The target was the penicillin-binding protein activator LpoB from Arcobacteraceae.

Target sequence: MLKKISFYIVIVLILSSCGYRPTAQLAKEELGKNIFVKTDIRASDPRNSVLVKDAVTKILAQRLDSNLVDNQFEAEIIMDLSIGSVSFGVLQYDKDGYNKLYKAKVNINVKYFDKEKSKTKSFTVSGEYDFAVDIGGEINDTHRFEAISKASDMAVTEILSRVAVASFE

Starting binder sequence: SKAEKKEAFLQSLEEQAEERFEAKMRIRQRAVERGFVPDYDAILKSLGGYVSKELLRAALEGDEEAFEEVKRRHLERVREEIAKYRQ

Co-folded model of the target and the binder:
């Protein structure tokens, strides 16, 4: 009993530490520089890509805070984000075909330029979010907005991780 | 030191990748437990060819040894990508 209760206490403590995001903090510390971000949409059907752009812009403003500048001449780092198409694919469906498990996926092409080092890097990041759609199995606007927001958050986290890694070079 | 900070950061990326992959795959496994039928070809397309359909089916149908093997193969690829930054 004591061993079993202790095991549950450890699991609860591990789970309650979820939600901390040290990647953005490390990116800010290692960059120590002003960043200007340009965004563009390069999707054949841009409807959902506008939602990605809005989510990415909001998330970057929150995580980069004062390091994000609105004038590229004040910036030491310029990031060009090219937002691609958003996809929604069915991963699983129930036996009756009414309920579905979807995957939302976003892709962002990143071009990173460090003025001081005259260094350019290009890479692609992606974000994904699995979600169930009950009752009729159709994606509504609420599902779309939430899935895009969460997939975009994952993509931005990867952007910041890659930027942080590049700063160690 | 800078080298120690870099290694701690790269290790945190591996830990985050493991957590995200396991959470994603457990959702898919629980859906199978609830009677959902996977589109295995769609899922395999995203897994990069290091997992056979037979292994994936076993993992999602509740074979925990198969599940751990799928996770191990995914993390091995993550570690290979991260290793590029340790040079």
């Amino acid at each position: 009993m004591l061993k079993k209760i202790s095991f549950y206490i450890v699991i609860v403590l591990i789970l309650s530490s979820c939600g901390y995001r040290p990647t953005a903090q490390l990116a800010k510390e290692e960059l120590g520089k002003n960043i200007f971000v340009k965004t563009d949409i390069r999707a054949s059907d841009p409807r959902n890509s506008v939602l990605v752009k809005d989510a990415v812009t909001k998330i970057l403003a929150q995580r980069l805070d004062s390091n994000l500048v609105d004038n590229q001449f004040e910036a030491e780092i310029i990031m060009d984000l090219s937002i691609g198409s958003v996809s929604f694919g069915v991963l699983q469906y129930d036996k009756d075909g009414y309920n579905k498990l979807y995957k939302a996926k976003v892709n962002i092409n990143v071009k990173y330029f460090d003025k001081e080092k005259s260094k350019t890097k290009s890479f692609t990041v992606s974000g994904e979010y699995d979600f169930a759609v009950d009752i009729g199995g159709e994606i509504n606007d609420t599902h779309r907005f939430e899935a895009i927001s969460k997939a975009s958050d994952m993509a931005v986290t990867e952007i910041l991780s890659r930027v942080a890694v590049a700063s160690f070079e | 030191s800078k080298a120690e900070k870099k290694e701690a950061f790269l290790q945190s990326l591996e830990e985050q990748a493991e957590e995200r992959f396991e959470a994603k795959m457990r959702i898919r496994q629980r859906a199978v437990e609830r009677g959902f039928v996977p589109d295995y070809d769609a899922i395999l397309k995203s897994l990069g060819g290091y997992v056979s359909k037979e292994l994936l089916r076993a993992a999602l149908e509740g074979d925990e040894e198969a599940f751990e093997e799928v996770k191990r193969r995914h993390l091995e690829r993550v570690r290979e990508e991260i290793a590029k930054y340790r040079q």

All structures and binding outcomes described here were predicted by computation, and none was measured.

According to the model, swapping A to Q at position 31 of the binder likely enhanced binding. The alanine, in the first helix, had only grazed target Q92 and L101, whereas the glutamine hydrogen-bonded to Q92 and packed against L101. A longer side chain with a polar tip apparently suited this mixed surface. Binder L13, R28 and Y85 also gained packing, and the variant became the running best.

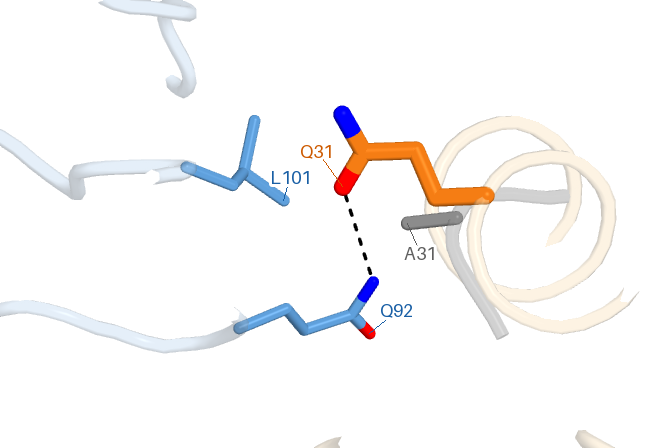
The swap of A to Q at position 31 is shown beside target Q92 and L101, with the old side chain in gray, the new in orange and target residues in blue. Throughout, dashed lines are the polar contacts of just the one model drawn; the text counts only contacts that most of the models share.

K to A at position 5 gave what was predicted to be a better binder than the running best. The lysine, also in the first helix, had brushed target E30 and F168, and the alanine brushed only F168. These marginal contacts did not explain the gain, although alanine generally favors helices. The swap was carried forward.

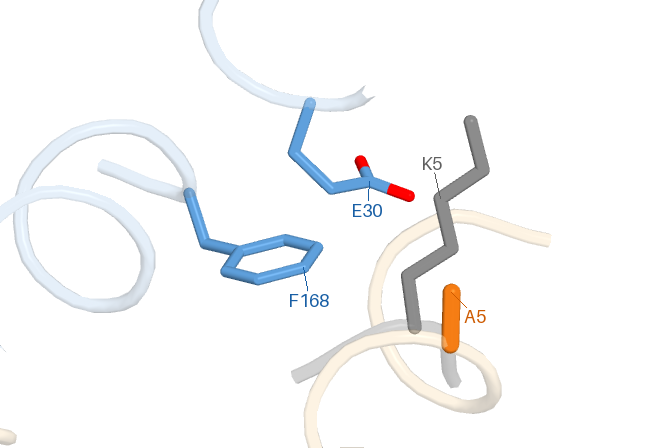
K to A at position 5 is shown with target E30 and F168.

When F to L was made at position 36, modelled binding stayed about level. In the loop after the first helix, the phenylalanine had packed against target Q92, Y93, D94 and N99. Leucine kept these contacts and added K100 and L101. Gains elsewhere may have offset losses, which included the hydrogen bond from binder Q31 to target Q92. The running best was unchanged.

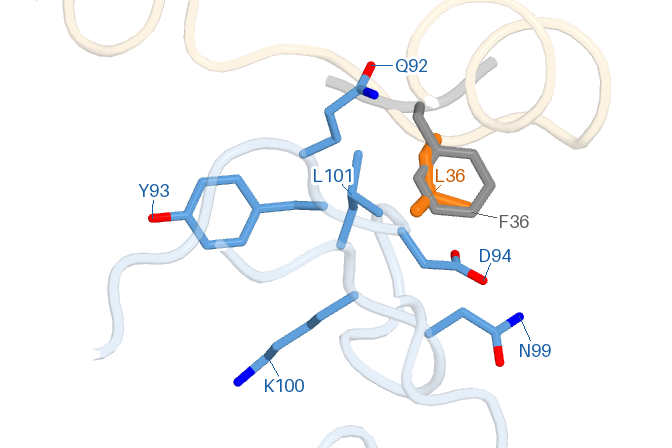
F to L at position 36 is shown with target Q92, Y93, D94, N99, K100 and L101.

With E to F at position 15 and P to Q at position 38 introduced, predicted affinity fell sharply. The model could no longer place the binder reliably. Binder E15 had made no lasting contact, while P38 had packed against target Q92. Either an exposed aromatic ring or a loop loosened by losing its proline could have been responsible, and both swaps were dropped.

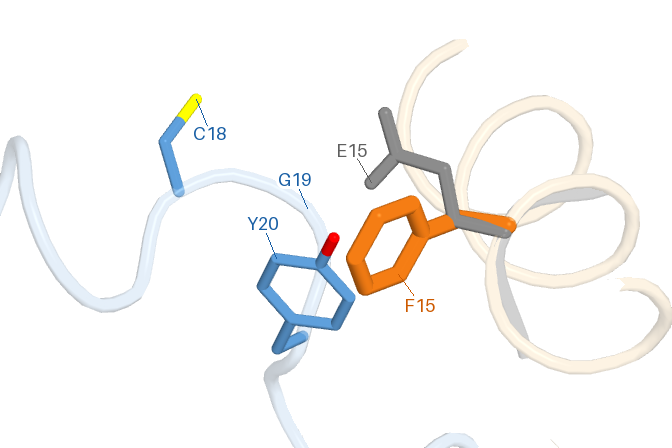
E to F at position 15 is shown near target C18, G19 and Y20, with the variant laid onto the earlier pose.

The next step examined Q to R at position 16, and computed binding was greatly diminished. The glutamine had lightly touched target G19 and T23, and the arginine made similarly faint contact with T23, T157 and S161. Binder Y85 gained a hydrogen bond to target R162, but binder L13 lost its packing on target S161. The bulky, charged side chain may have unsettled this part of the first helix. It was not kept.

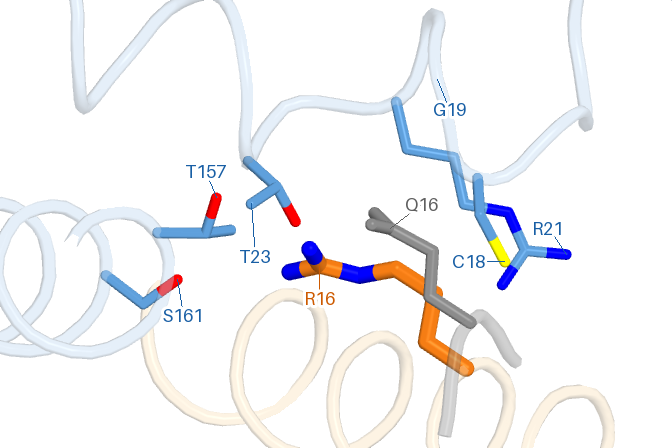
Q to R at position 16 is shown with nearby target residues including G19, T23, T157 and S161.

The model indicated that E to R at position 19, together with K to R at position 24, likely strengthened binding. Binder K24 had formed a salt bridge with target E128 and packed against D130, whereas R24 formed salt bridges with both, as its broad guanidinium group allows. Position 19 went from grazing target Y20 to having no steady partner. The contacts pointed to position 24, but the swaps were not separated, and both entered the running best.

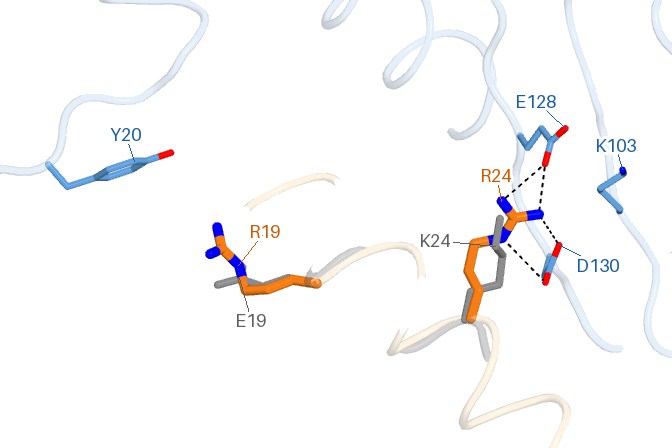
E to R at position 19 and K to R at position 24 are shown with target Y20, K103, E128 and D130.

F to L at position 36, tried on this newer background, gave a likely poorer binder than the running best. Leucine packed against target Q92, Y93, N99 and K100 but lost D94, and binder R28 and Q31 lost packing and a hydrogen bond, respectively, at target Q92. Similar losses had accompanied the earlier neutral result, so leucine seemed a substitute whose adequacy depended on context. Phenylalanine was retained.

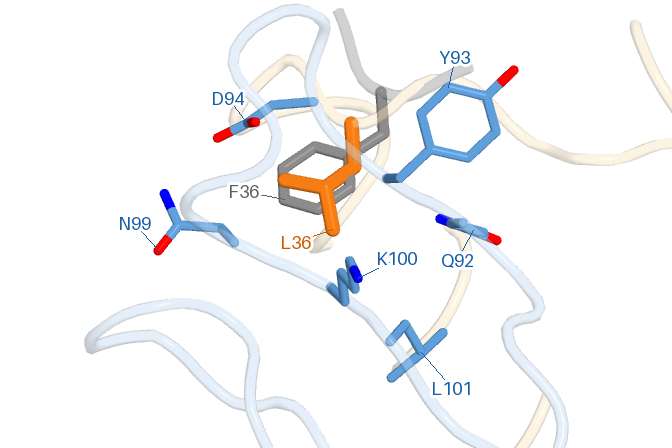
F to L at position 36 is shown on the newer background with target Q92, Y93, D94, N99, K100 and L101.

When F to Q at position 9 and R to G at position 28 were made together, predicted binding dropped steeply. No dependable complex emerged. Binder F9 had lain on a largely hydrophobic patch of target T23, L26, S161, A164, V165 and F168, while binder R28 had engaged target Q92 and formed a salt bridge with D130. Glutamine is a poor match for such a patch, and glycine both removes a side chain and weakens helices, so either swap could have sufficed. Neither was kept.

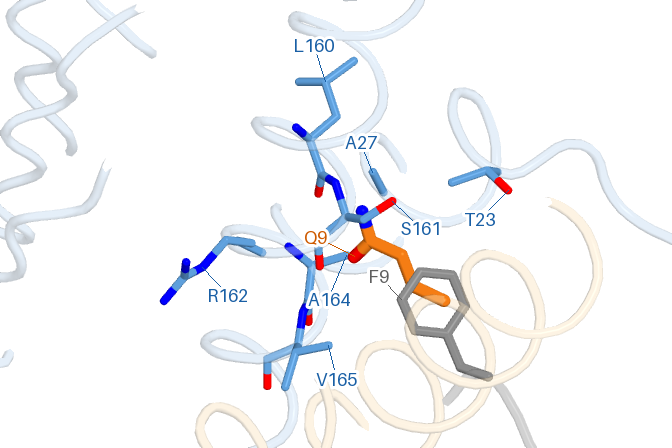
F to Q at position 9 is shown with target residues including T23, S161, A164 and V165, with the variant laid onto the earlier pose.

With E to R introduced at position 33, the binder's expected affinity fell. Neither side chain, near the end of the first helix, made steady contact with the target, so the contacts offered no explanation. The glutamate stayed.

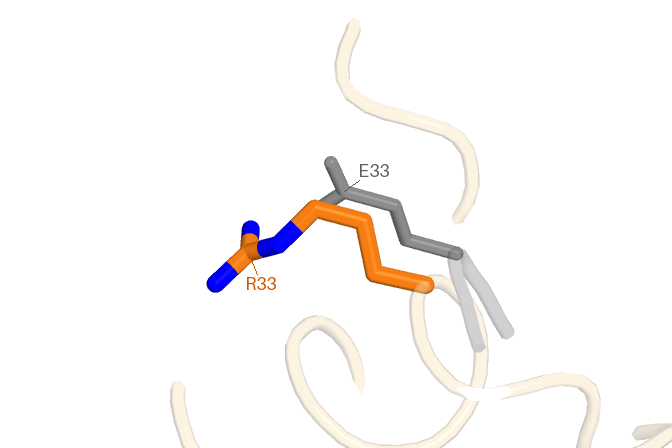
E to R at position 33 is shown, with no target residue close enough to be drawn.

V to T at position 32 was then examined, and modelled binding was weakened. The valine had only skimmed target Q92, and the threonine hydrogen-bonded to it. However, binder Q31 lost its own bond to Q92 and its packing on L101, and binder R28 stopped packing against Q92. The new hydroxyl may have competed for an already well-served partner, and added packing by binder I27 and F36 did not compensate. The swap was discarded.

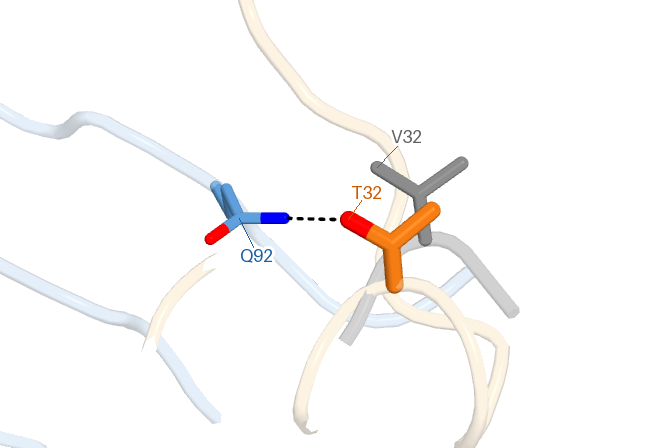
V to T at position 32 is shown with target Q92.

By the model's account, R to M at position 28 with K to F at position 84 likely reduced binding severely. Methionine preserved the packing and backbone hydrogen bond at target Q92 but could not form the salt bridge with D130, and binder Q31 lost its contacts. Position 84, in the fourth helix, had no steady target contact with either residue. Leaving D130 with less polar support was a plausible cause, though the phenylalanine could not be excluded. Both swaps were dropped.

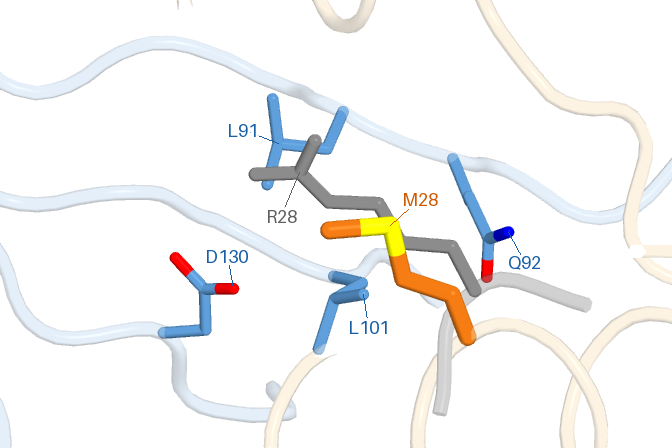
R to M at position 28 is shown with target L91, Q92, L101 and D130.

F to R at position 36 combined with Y to K at position 85 gave a binder predicted to be far poorer than the running best. Its placement became uncertain. Binder F36 had packed on the target stretch around Y93, and binder Y85 on target R162 and V165. Both rings gave way to flexible, positive side chains near positive target residues, K100 and R162, which plausibly cost packing and added repulsion. Their shares could not be separated, and neither was kept.

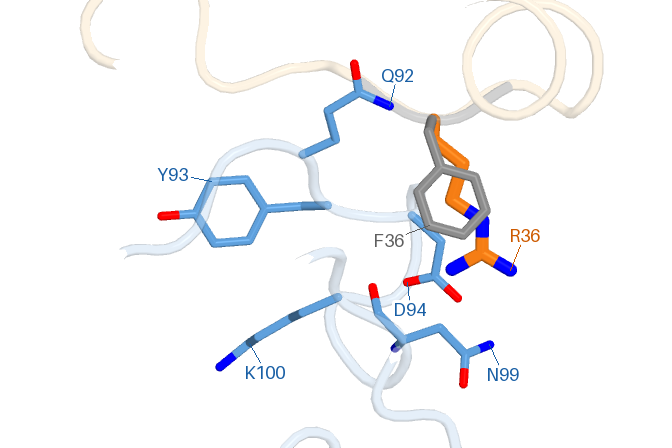
F to R at position 36 is shown with target Q92, Y93, D94, N99 and K100, with the variant laid onto the earlier pose.

When R to E at position 19 and V to D at position 37 were made, computed binding declined drastically. Again the model found no reliable arrangement. Binder R19 had lacked a steady partner, while V37 had made a backbone-to-backbone hydrogen bond with target Y93. Because earlier designs had tolerated E19, suspicion fell on the aspartate, which is less suited than valine to strand-like pairing, though it was not tested alone. The running best stood.

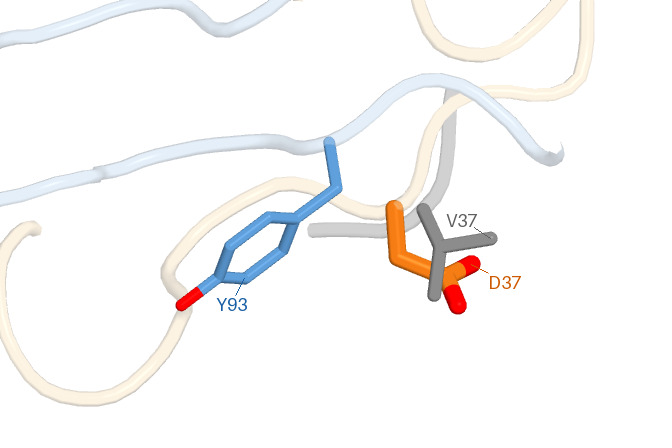
V to D at position 37 is shown with target Y93, with the variant laid onto the earlier pose.

With R to H introduced at position 28, predicted affinity held roughly steady. Histidine kept the backbone hydrogen bond to target Q92, hydrogen-bonded to Q92 and D130, and packed against L91 and L101. Binder R34 gained a salt bridge with target D134, while Q31 lost its bond to Q92. Read alongside the methionine and glycine variants, this suggested that a polar link to D130 mattered but need not be a salt bridge. Arginine remained in the running best.

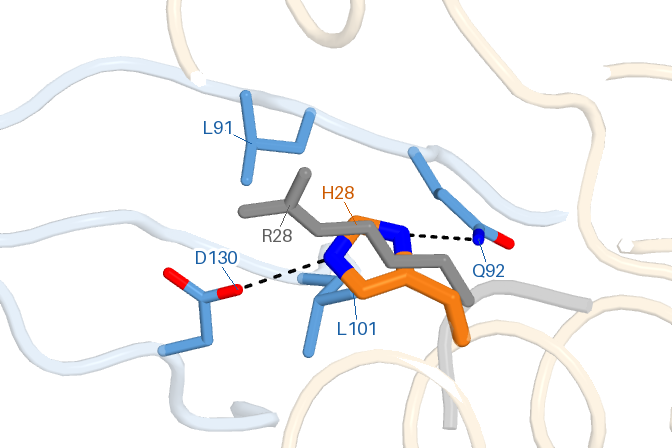
R to H at position 28 is shown with target L91, Q92, L101 and D130.

Another step examined R to I at position 24, and expected binding was heavily diminished. The salt bridges with target E128 and D130 vanished, leaving only a glancing contact with D130, and binder Q31 lost its hydrogen bond. Since lysine and arginine had both served here, this acidic site appeared to need a long, positive side chain. The swap was rejected.

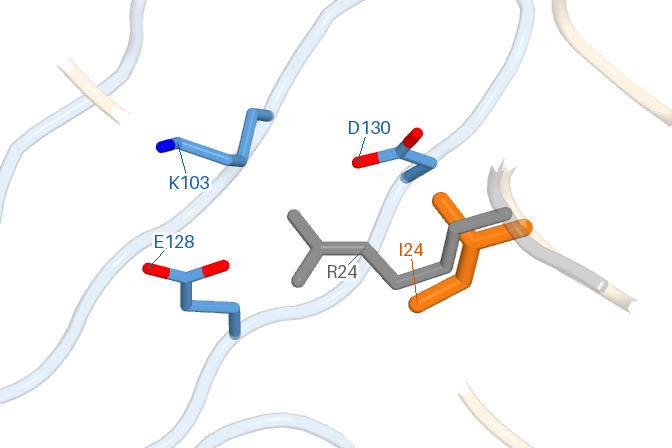
R to I at position 24 is shown with target K103, E128 and D130.

According to the model, K to E at position 2 together with K to E at position 84 likely improved binding. Binder K2 had packed against target F168, but neither glutamate made steady contact, and binder F9 lost its packing on target S161. The contacts therefore did not explain the gain, which may have reflected the binder's more negative overall charge. Both swaps were carried forward.

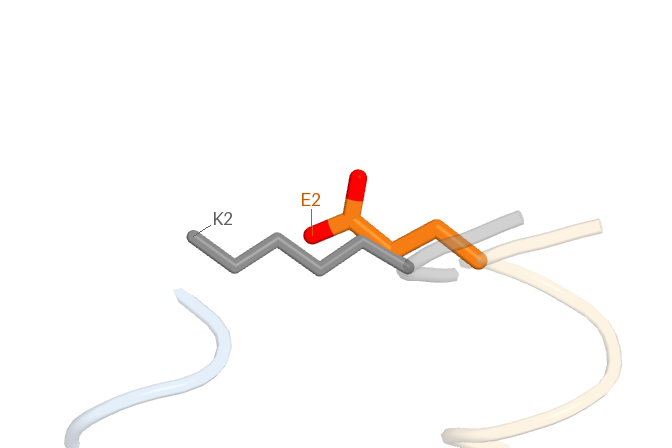
K to E at position 2 is shown with the old binder laid onto the new pose and no target residue close enough to be drawn.

That variant was the best design overall, carrying E2, A5, R19, R24, Q31 and E84. It was predicted to bind far better than the starting design, with a confidently modelled interface.

Final binder sequence: SEAEAKEAFLQSLEEQAERRFEARMRIRQRQVERGFVPDYDAILKSLGGYVSKELLRAALEGDEEAFEEVKRRHLERVREEIAEYRQ

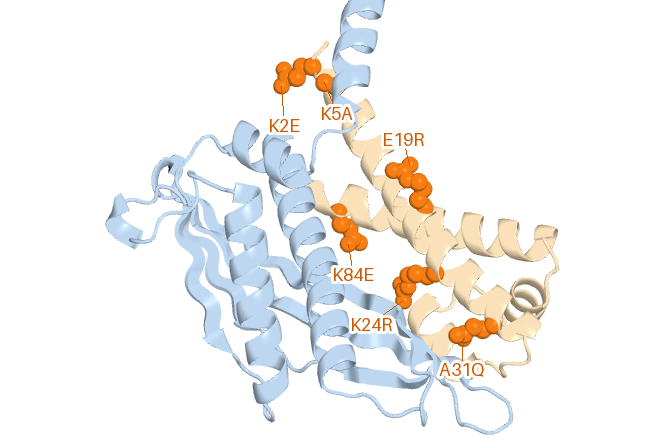
The whole final complex is shown with the target in pale blue, the binder in pale orange and the side chains that differ from the start as orange spheres.

Taken together, the predictions favored a binder that joined the target's helical patch to its strands. On the helices, binder F9, L10 and Y85 supplied hydrophobic packing around target V165, with K6 against F168 and L13 against S161. On the strands, target E128 and D130 called for a long, positive residue at binder position 24 and a polar partner, arginine or histidine, at position 28, while glutamine at position 31 suited target Q92 and L101. The binder loop paired its backbone with target Y93 and L91 through V37 and D39, supported by packing from F36 and P38.

The predictions disfavored isoleucine at binder position 24, arginine at 16 or 33, and threonine at 32, and leucine at 36 was at best neutral. They also argued against polar or charged replacements at positions 9, 36, 37, 38 and 85, and against methionine or glycine at 28, although that evidence came only from paired swaps.